# Mutating an antibody Fv against a winged helix-turn-helix regulator

The surface covered by the binder consisted of a polar loop and the helices on either side of it, where methionine and leucine side chains lay among acidic ones. It belonged to a winged helix-turn-helix transcriptional regulator from the Bacteroidota/Chlorobiota group.

Target sequence: MRIFAKTDVEMDNVELNAKKLEQLASRLKAIAHPVRIAIIEMLSNDSRLSVTEIYQLLDIEQAAASHHLNIMKNKGILESRREGKKIFYSLQNESLSEIIQCVNKCKD

Starting Fv: VH: EVQLVQSGAEVKKPGSSVKVSCKASGYTFTDLDMNWVRQAPGQGLEWMGEIDPEDGETFYAQKFQGRVTITADKSTSTAYMELSSLRSEDTAVYYCARNGRFSGKAGEFDYWGQGTTVTVSS VL: DIQMTQSPSSLSASVGDRVTITCRISENVSYNLAWYQQKPGKAPKLLIYAVKLLADGVPSRFSGSGSGTDFTLTISSLQPEDFATYYCQHGDKHTATFGQGTKLEIK

Predicted structure:
Amino acid sequence: MRIFAKTDVEMDNVELNAKKLEQLASRLKAIAHPVRIAIIEMLSNDSRLSVTEIYQLLDIEQAAASHHLNIMKNKGILESRREGKKIFYSLQNESLSEIIQCVNKCKD
Amino acid sequence: EVQLVQSGAEVKKPGSSVKVSCKASGYTFTDLDMNWVRQAPGQGLEWMGEIDPEDGETFYAQKFQGRVTITADKSTSTAYMELSSLRSEDTAVYYCARNGRFSGKAGEFDYWGQGTTVTVSS
Amino acid sequence: DIQMTQSPSSLSASVGDRVTITCRISENVSYNLAWYQQKPGKAPKLLIYAVKLLADGVPSRFSGSGSGTDFTLTISSLQPEDFATYYCQHGDKHTATFGQGTKLEIK
């Protein structure tokens, strides 16, 4: 039973949770794609990979990999860091990777 | 340009301790984990443990838990491995090895030190 | 506990041969598998990471493949400098495990 138990504290928590839930829903919607899930798994545990490494691992066109990476970056799932002439992608945080690992442990 | 330079060979008696150093250069020392791997004569590679140099967090292989201590000094970009209660079967070459950017699950060790021979004899 | 078994334990081959070395792991692996080359008296050298990505400076005759529990290192045309011992490695966030090694001798 997830209902309002206390007035001011739960009203403030409901407003904060609604904002965070909208952001989470947007991020989950952005990862609802096999390629993007694979990218998150590749980048788990503080891994950093270039566009070239990612499209080679996925066996997809560079343009397709760049498309997914841009969407995921714009949604706050990934961040990028320039090192020399190359740009490397990493997870903004490990939260989505942990959720995917949890889902994978659930037998279908 | 990335280099890992280890301390020199050691001869030790059973029951003593050894501390091996690994000085890193050519990259930001706190960006990537440091690992220790050993190899007994004629044997394969054996992972001992790792440290995150940024916060000092360590993980050890169960076989070495309680005998190994891994530390890092950010100011000198140097990692250390200390193995206590030495036995003759601890005679090995000890390597430091850095995680690459695809770290964590892959355990990718992209640069290795030259190795430090530790001989434990009575 | 993760068990890793390389096959074969040793082999001899001629220059120009295609060589395959396999690594079997007791649990499913996604991307966290690497291959190393070690020559006598030297530190290991990373060849392949993330199953199939070639490390910097490694000749293109080396390739990696596999999925799940079975992985392969292939040398497409063996060269004299490829005489070495080869190790596969699996890593997770807190541990790394090496295979027992495969010694490759040049006939």

All structures were computational predictions, and all outcomes were calculated from their interfaces rather than measured. Antibody residues carry a VH or VL label and are numbered sequentially along each chain; unlabelled residues are the target's. The baseline is the best design at each point, initially the starting Fv.

## Candidate 1: VH F102Y

VH F102, in CDR-H3, rested against L49. Adding a hydroxyl was predicted to be neutral, and the baseline stayed. The tyrosine kept L49, packed against S47, hydrogen-bonded to the M42 backbone and made main-chain bonds to S47 and R48. VH R101 lost its packing on R48, possibly offsetting these gains.

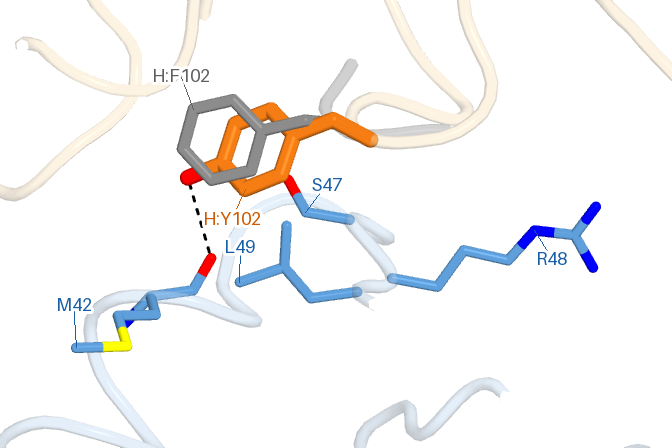
VH F102Y beside M42, S47, R48 and L49, with the old side chain gray, the new one orange and target residues blue. Here and below, any dashes link polar atoms that lie close in one sampled model; the description keeps to bonds found in a majority of the models.

## Candidate 2: VH S103D and VL Y49F/L53V

VH S103 grazed N45 and S47, framework residue VL Y49 hydrogen-bonded to E53, and VL L53 in CDR-L2 lay against E53, Q56 and L57. The combination was predicted to be very harmful and was dropped. No reliable pose emerged. Removing a hydroxyl, shortening a packing side chain or adding an acid near D46 could each have contributed.

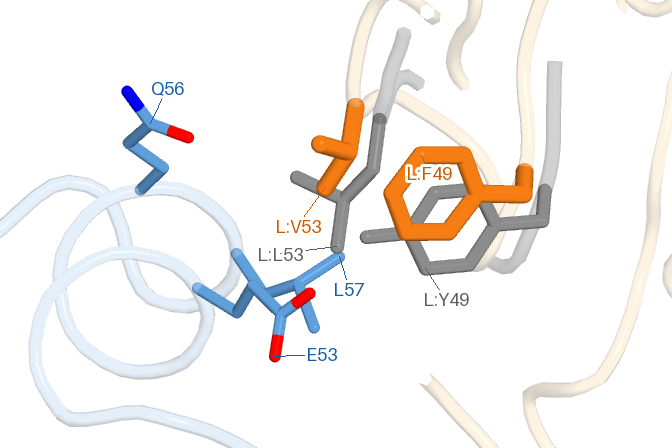
VL Y49F/L53V with E53, Q56 and L57.

## Candidate 3: VH F102S

Serine replaced the VH F102 ring that contacted L49. The mutation was predicted to be harmless but was not kept. New hydrogen bonds, to E53 and from the serine's backbone to S47, may have compensated for the lost hydrophobic contact.

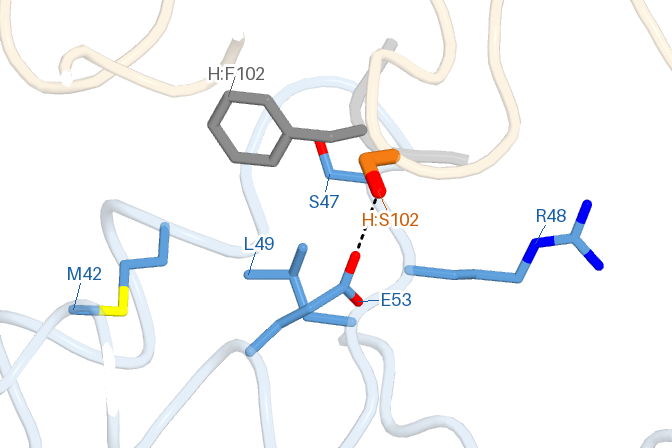
VH F102S with M42, S47, R48, L49 and E53.

## Candidate 4: VH L32H and VL S30H/D92Y

VH L32 in CDR-H1 brushed R48, VL S30 in CDR-L1 brushed E41, and VL D92 in CDR-L3 had no consistent contact. This candidate was a better predicted binder and became the baseline.

Both histidines remained peripheral, while VL Y92 packed against N45 and hydrogen-bonded to Q101. The pose shifted, and the backbones of VH G104, VH K105 and VL K93 also bonded to N45. Fuller engagement of the loop probably helped, although no single mutation could be credited.

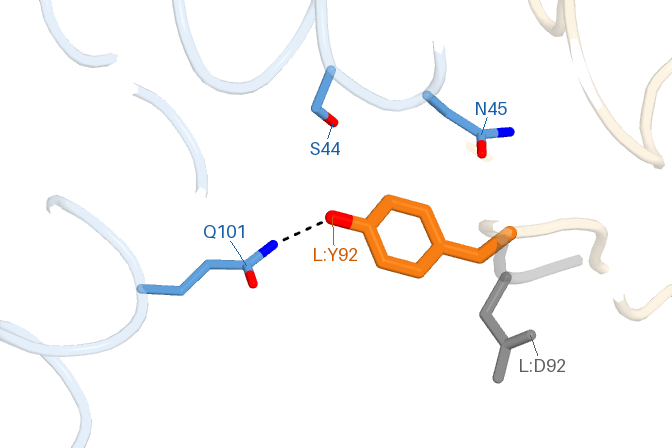
VL D92Y with S44, N45 and Q101.

## Candidate 5: VL L53Q

VL L53 now sat against E53 and L57. Glutamine was inferior by the score, so leucine stayed. The new side chain still met L57, but neither it nor VL Y49 packed against E53. This helix face appeared to suit a branched hydrocarbon better than a polar amide.

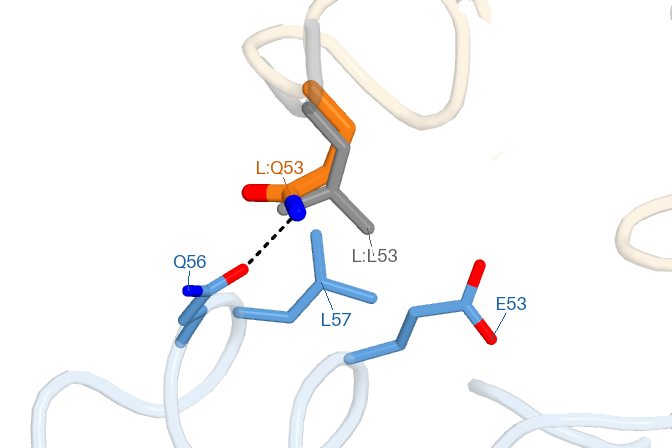
VL L53Q with E53, Q56 and L57.

## Candidate 6: VH F102Y/G104R and VL N32R

VH F102 contacted L49 and bonded through its backbone to S47, VH G104 shared a backbone hydrogen bond with N45, and VL N32 in CDR-L1 hardly reached N45. Together the mutations were predicted to stabilize the complex, and all were carried forward.

In a shifted pose, VH Y102 made the contacts seen in candidate 1 and VH R104 formed a salt bridge with D46. VL R32 hydrogen-bonded to the backbones of E41, M42 and S44, and also to the S44 and S47 side chains. A guanidinium group suits the exposed carbonyls at a helix end. Since the tyrosine alone had been neutral, the arginines were plausible contributors, though neither was tested separately.

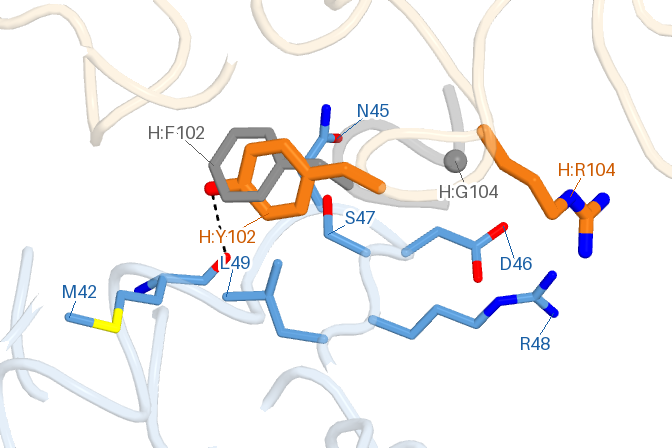
VH F102Y/G104R with M42 and the loop from N45 to L49.

## Candidate 7: VH R101K and VL R32A/Y92L

VH R101 only skimmed R48 and E83, VL R32 held its hydrogen-bond network, and VL Y92 lay on N45 while bonding to S44 and Q101. The set was predicted to be strongly deleterious and was discarded. VH K101 made a backbone bond to R48, but VL A32 had no lasting contact and VL L92 scarcely met N45. Stripping polar contacts from the loop and helix end was the likely cost.

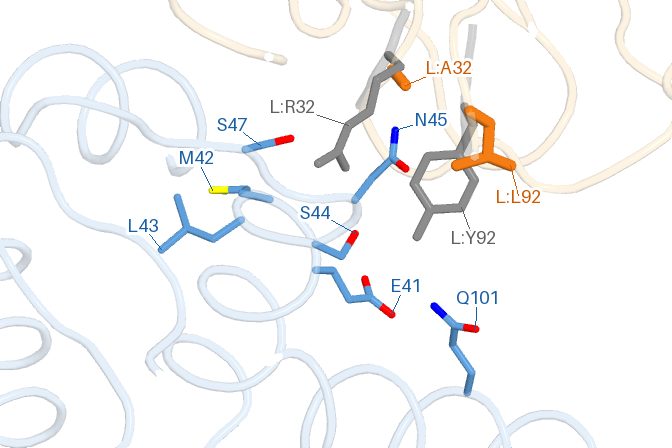
VL R32A/Y92L with E41 through N45, S47 and Q101.

## Candidate 8: VH R101E and VL H30S/Y92D

VH R101 hovered near R48, VL H30 hydrogen-bonded to E41, and VL Y92 engaged S44, N45 and Q101. The result was about level by the score, leaving the baseline unchanged. VH E101 formed a salt bridge with R48 and VL D92 bonded to N45, whereas VL S30 only grazed E41 and VL R32 lost its bonds to E41 and M42. The gains and losses may have cancelled.

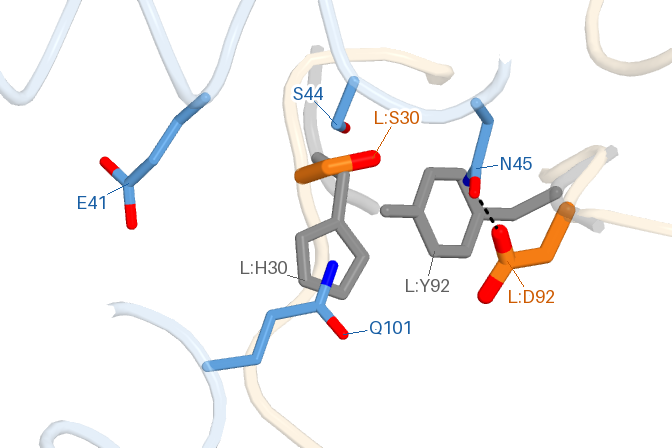
VL H30S/Y92D with E41, S44, N45 and Q101.

## Candidate 9: VL K93R

VL K93, in CDR-L3, made marginal contact with N45 and Q101. Arginine was predicted to be neutral and was not adopted. It hydrogen-bonded to Q101, but such a bond at the interface edge may offer little over a bond to water.

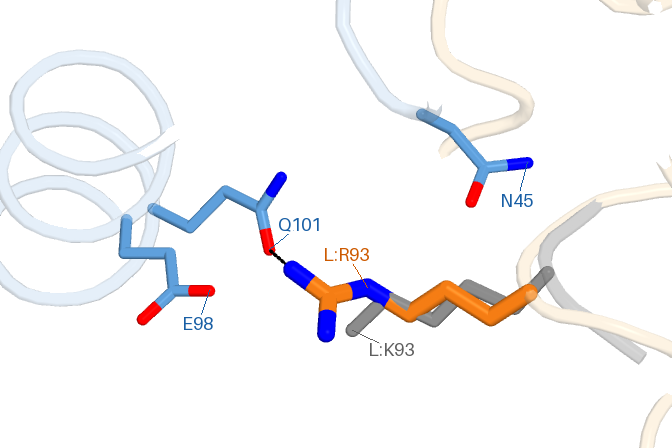
VL K93R with N45, E98 and Q101.

## Candidate 10: VL Y31Q

The ring of VL Y31, in CDR-L1, lay across E41 and M42. This single mutation gave a far poorer predicted binder, and tyrosine was retained. Glutamine lost both contacts and merely brushed L57. A flexible amide probably could not replace a broad aromatic face against the methionine and the aliphatic part of the glutamate.

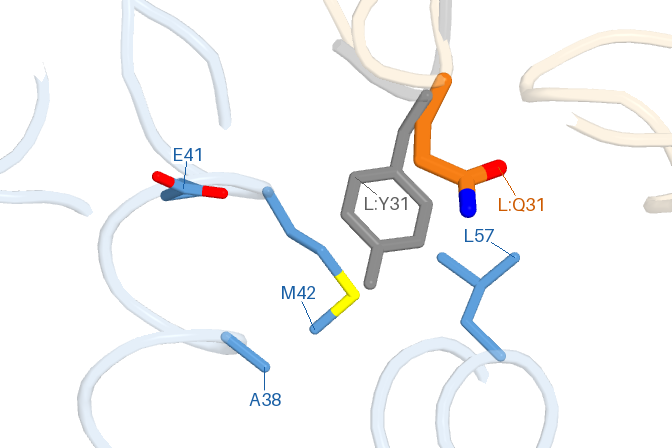
VL Y31Q with A38, E41, M42 and L57.

## Candidate 11: VH S103D/R104I and VL K93I

VH R104 was paired with D46, while VH S103 lightly touched N45 and S47, and VL K93 lightly touched N45 and Q101. The mutations were predicted to destabilize the complex severely and were rejected. The Fv could not be placed with confidence. Removing two positive charges and adding a negative one plausibly made it a poor match for the loop around D46.

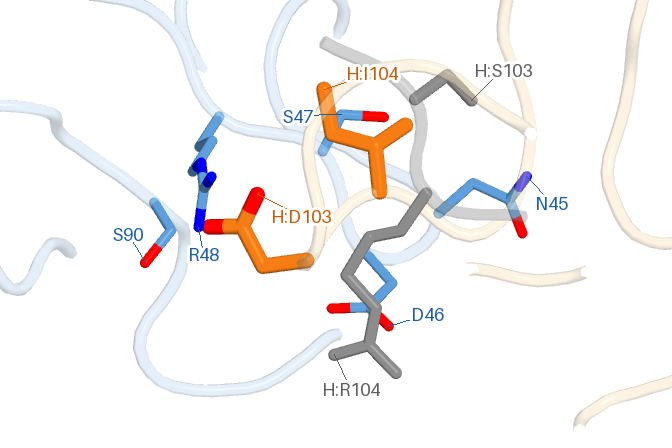
VH S103D/R104I, overlaid on the baseline pose, with N45, D46, S47, R48 and S90.

## Candidate 12: VH A106G

VH A106, in CDR-H3, had no persistent target contact. Removing its methyl group was predicted to be beneficial, and glycine entered the baseline. It only grazed N45, so its own contacts did not explain the gain. Greater backbone freedom may have let CDR-H3 settle more favorably.

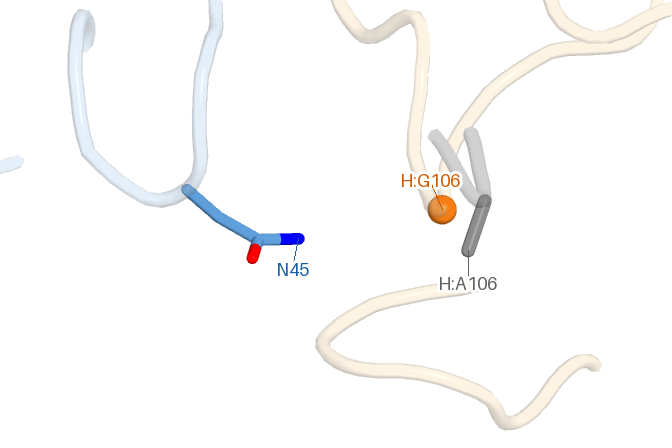
VH A106G with N45.

## Candidate 13: VH R101V/Y102S and VL R32K

In this baseline, VH R101 formed a salt bridge with E53 and packed against F88 and the like-charged R48. VH Y102 engaged M42 and S47 through L49, and VL R32 bonded to E41, M42, S44 and S47. The candidate was far inferior by the score and was set aside.

VL K32 kept the arginine's hydrogen-bond partners. VH V101 still met F88 but could not pair with E53, and VH S102 retained only the backbone bond with R48. The contacts pointed toward the CDR-H3 losses, without isolating them.

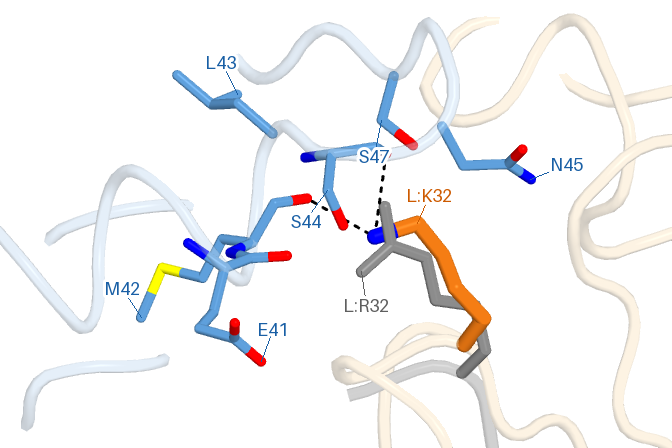
VL R32K with E41 through N45 and S47.

## Candidate 14: VH R101V and VL Y49R/L53A

All three original residues met E53: VH R101 by a salt bridge, VL Y49 by a hydrogen bond, and VL L53 by packing that extended to Q56 and L57. Replacing them was predicted to be highly deleterious, so the baseline stood. Modelling gave no dependable pose. The new arginine apparently could not make up for the changes around this helix.

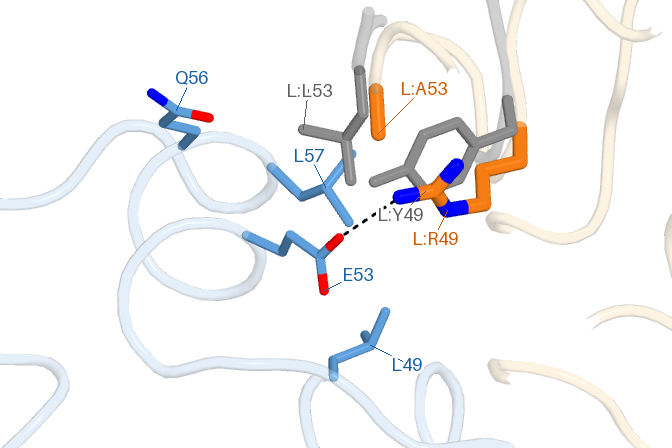
VL Y49R/L53A with L49, E53, Q56 and L57.

## Candidate 15: VH Y102F and VL Y49K/L53M

VH Y102 bonded to the M42 backbone and lay along the loop, VL Y49 bonded to E53, and VL L53 covered E53, Q56 and L57. The variant was a much poorer predicted binder and was not kept. VH F102 only skimmed S47 and R48, VL K49 hardly reached E53, and VL M53 lost Q56. Contacts from VH S103, VH K105 and VL H30 also disappeared, suggesting a general loosening.

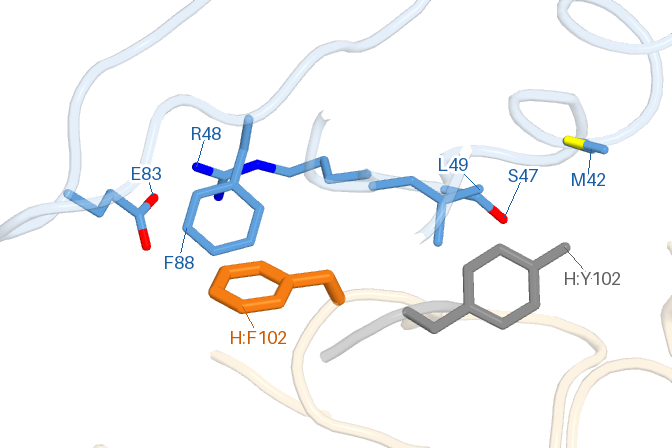
VH Y102F with M42, S47, R48, L49, E83 and F88.

## The resulting design and the target's preferences

Candidate 12 was the best design overall, carrying VH L32H/F102Y/G104R/A106G and VL S30H/N32R/D92Y. It was a far better predicted binder than the starting Fv, with a confidently modelled interface.

Final Fv: VH: EVQLVQSGAEVKKPGSSVKVSCKASGYTFTDHDMNWVRQAPGQGLEWMGEIDPEDGETFYAQKFQGRVTITADKSTSTAYMELSSLRSEDTAVYYCARNGRYSRKGGEFDYWGQGTTVTVSS VL: DIQMTQSPSSLSASVGDRVTITCRISENVHYRLAWYQQKPGKAPKLLIYAVKLLADGVPSRFSGSGSGTDFTLTISSLQPEDFATYYCQHGYKHTATFGQGTKLEIK

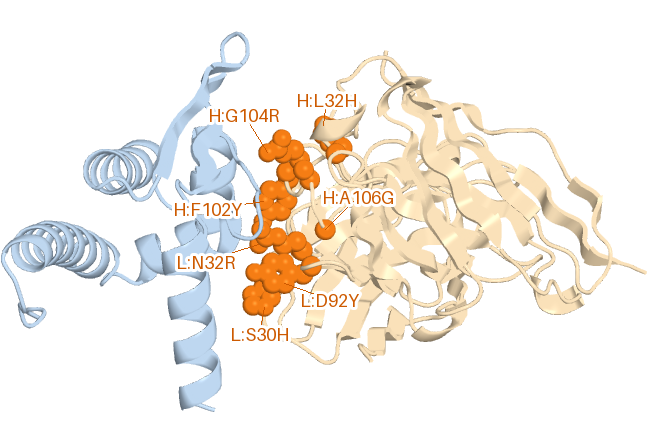
The final complex, with the target pale blue, the binder pale orange and side chains that differ from the start as orange spheres.

On the helices, the predictions favored an aromatic ring at VL 31 over E41 and M42, and leucine at VL 53 against E53, Q56 and L57. Glutamine alone was unfavorable at either position. A single mutation also supported glycine at VH 106, despite its minimal contact.

Around the loop, the predictions favored hydrogen-bond donors and positive charge, although this evidence came from combined mutations. Arginine at VL 32 met the carbonyls at the helix end, arginine at VH 104 paired with D46, and tyrosine at VH 102 linked M42 to the loop. VH 102 was tolerant in the starting Fv, but both later combinations that removed its tyrosine fared badly. VL Y92 and VH R101 supplied further contacts yet were replaceable in one combination that formed other polar bonds, and VL 93 accepted lysine or arginine.

The predictions disfavored every combination that put aspartate at VH 103 or replaced VL Y49, a hydrogen-bond partner of E53. Overall, they favored preserving the light chain's packing on the helices while adding polar contacts to the loop between them.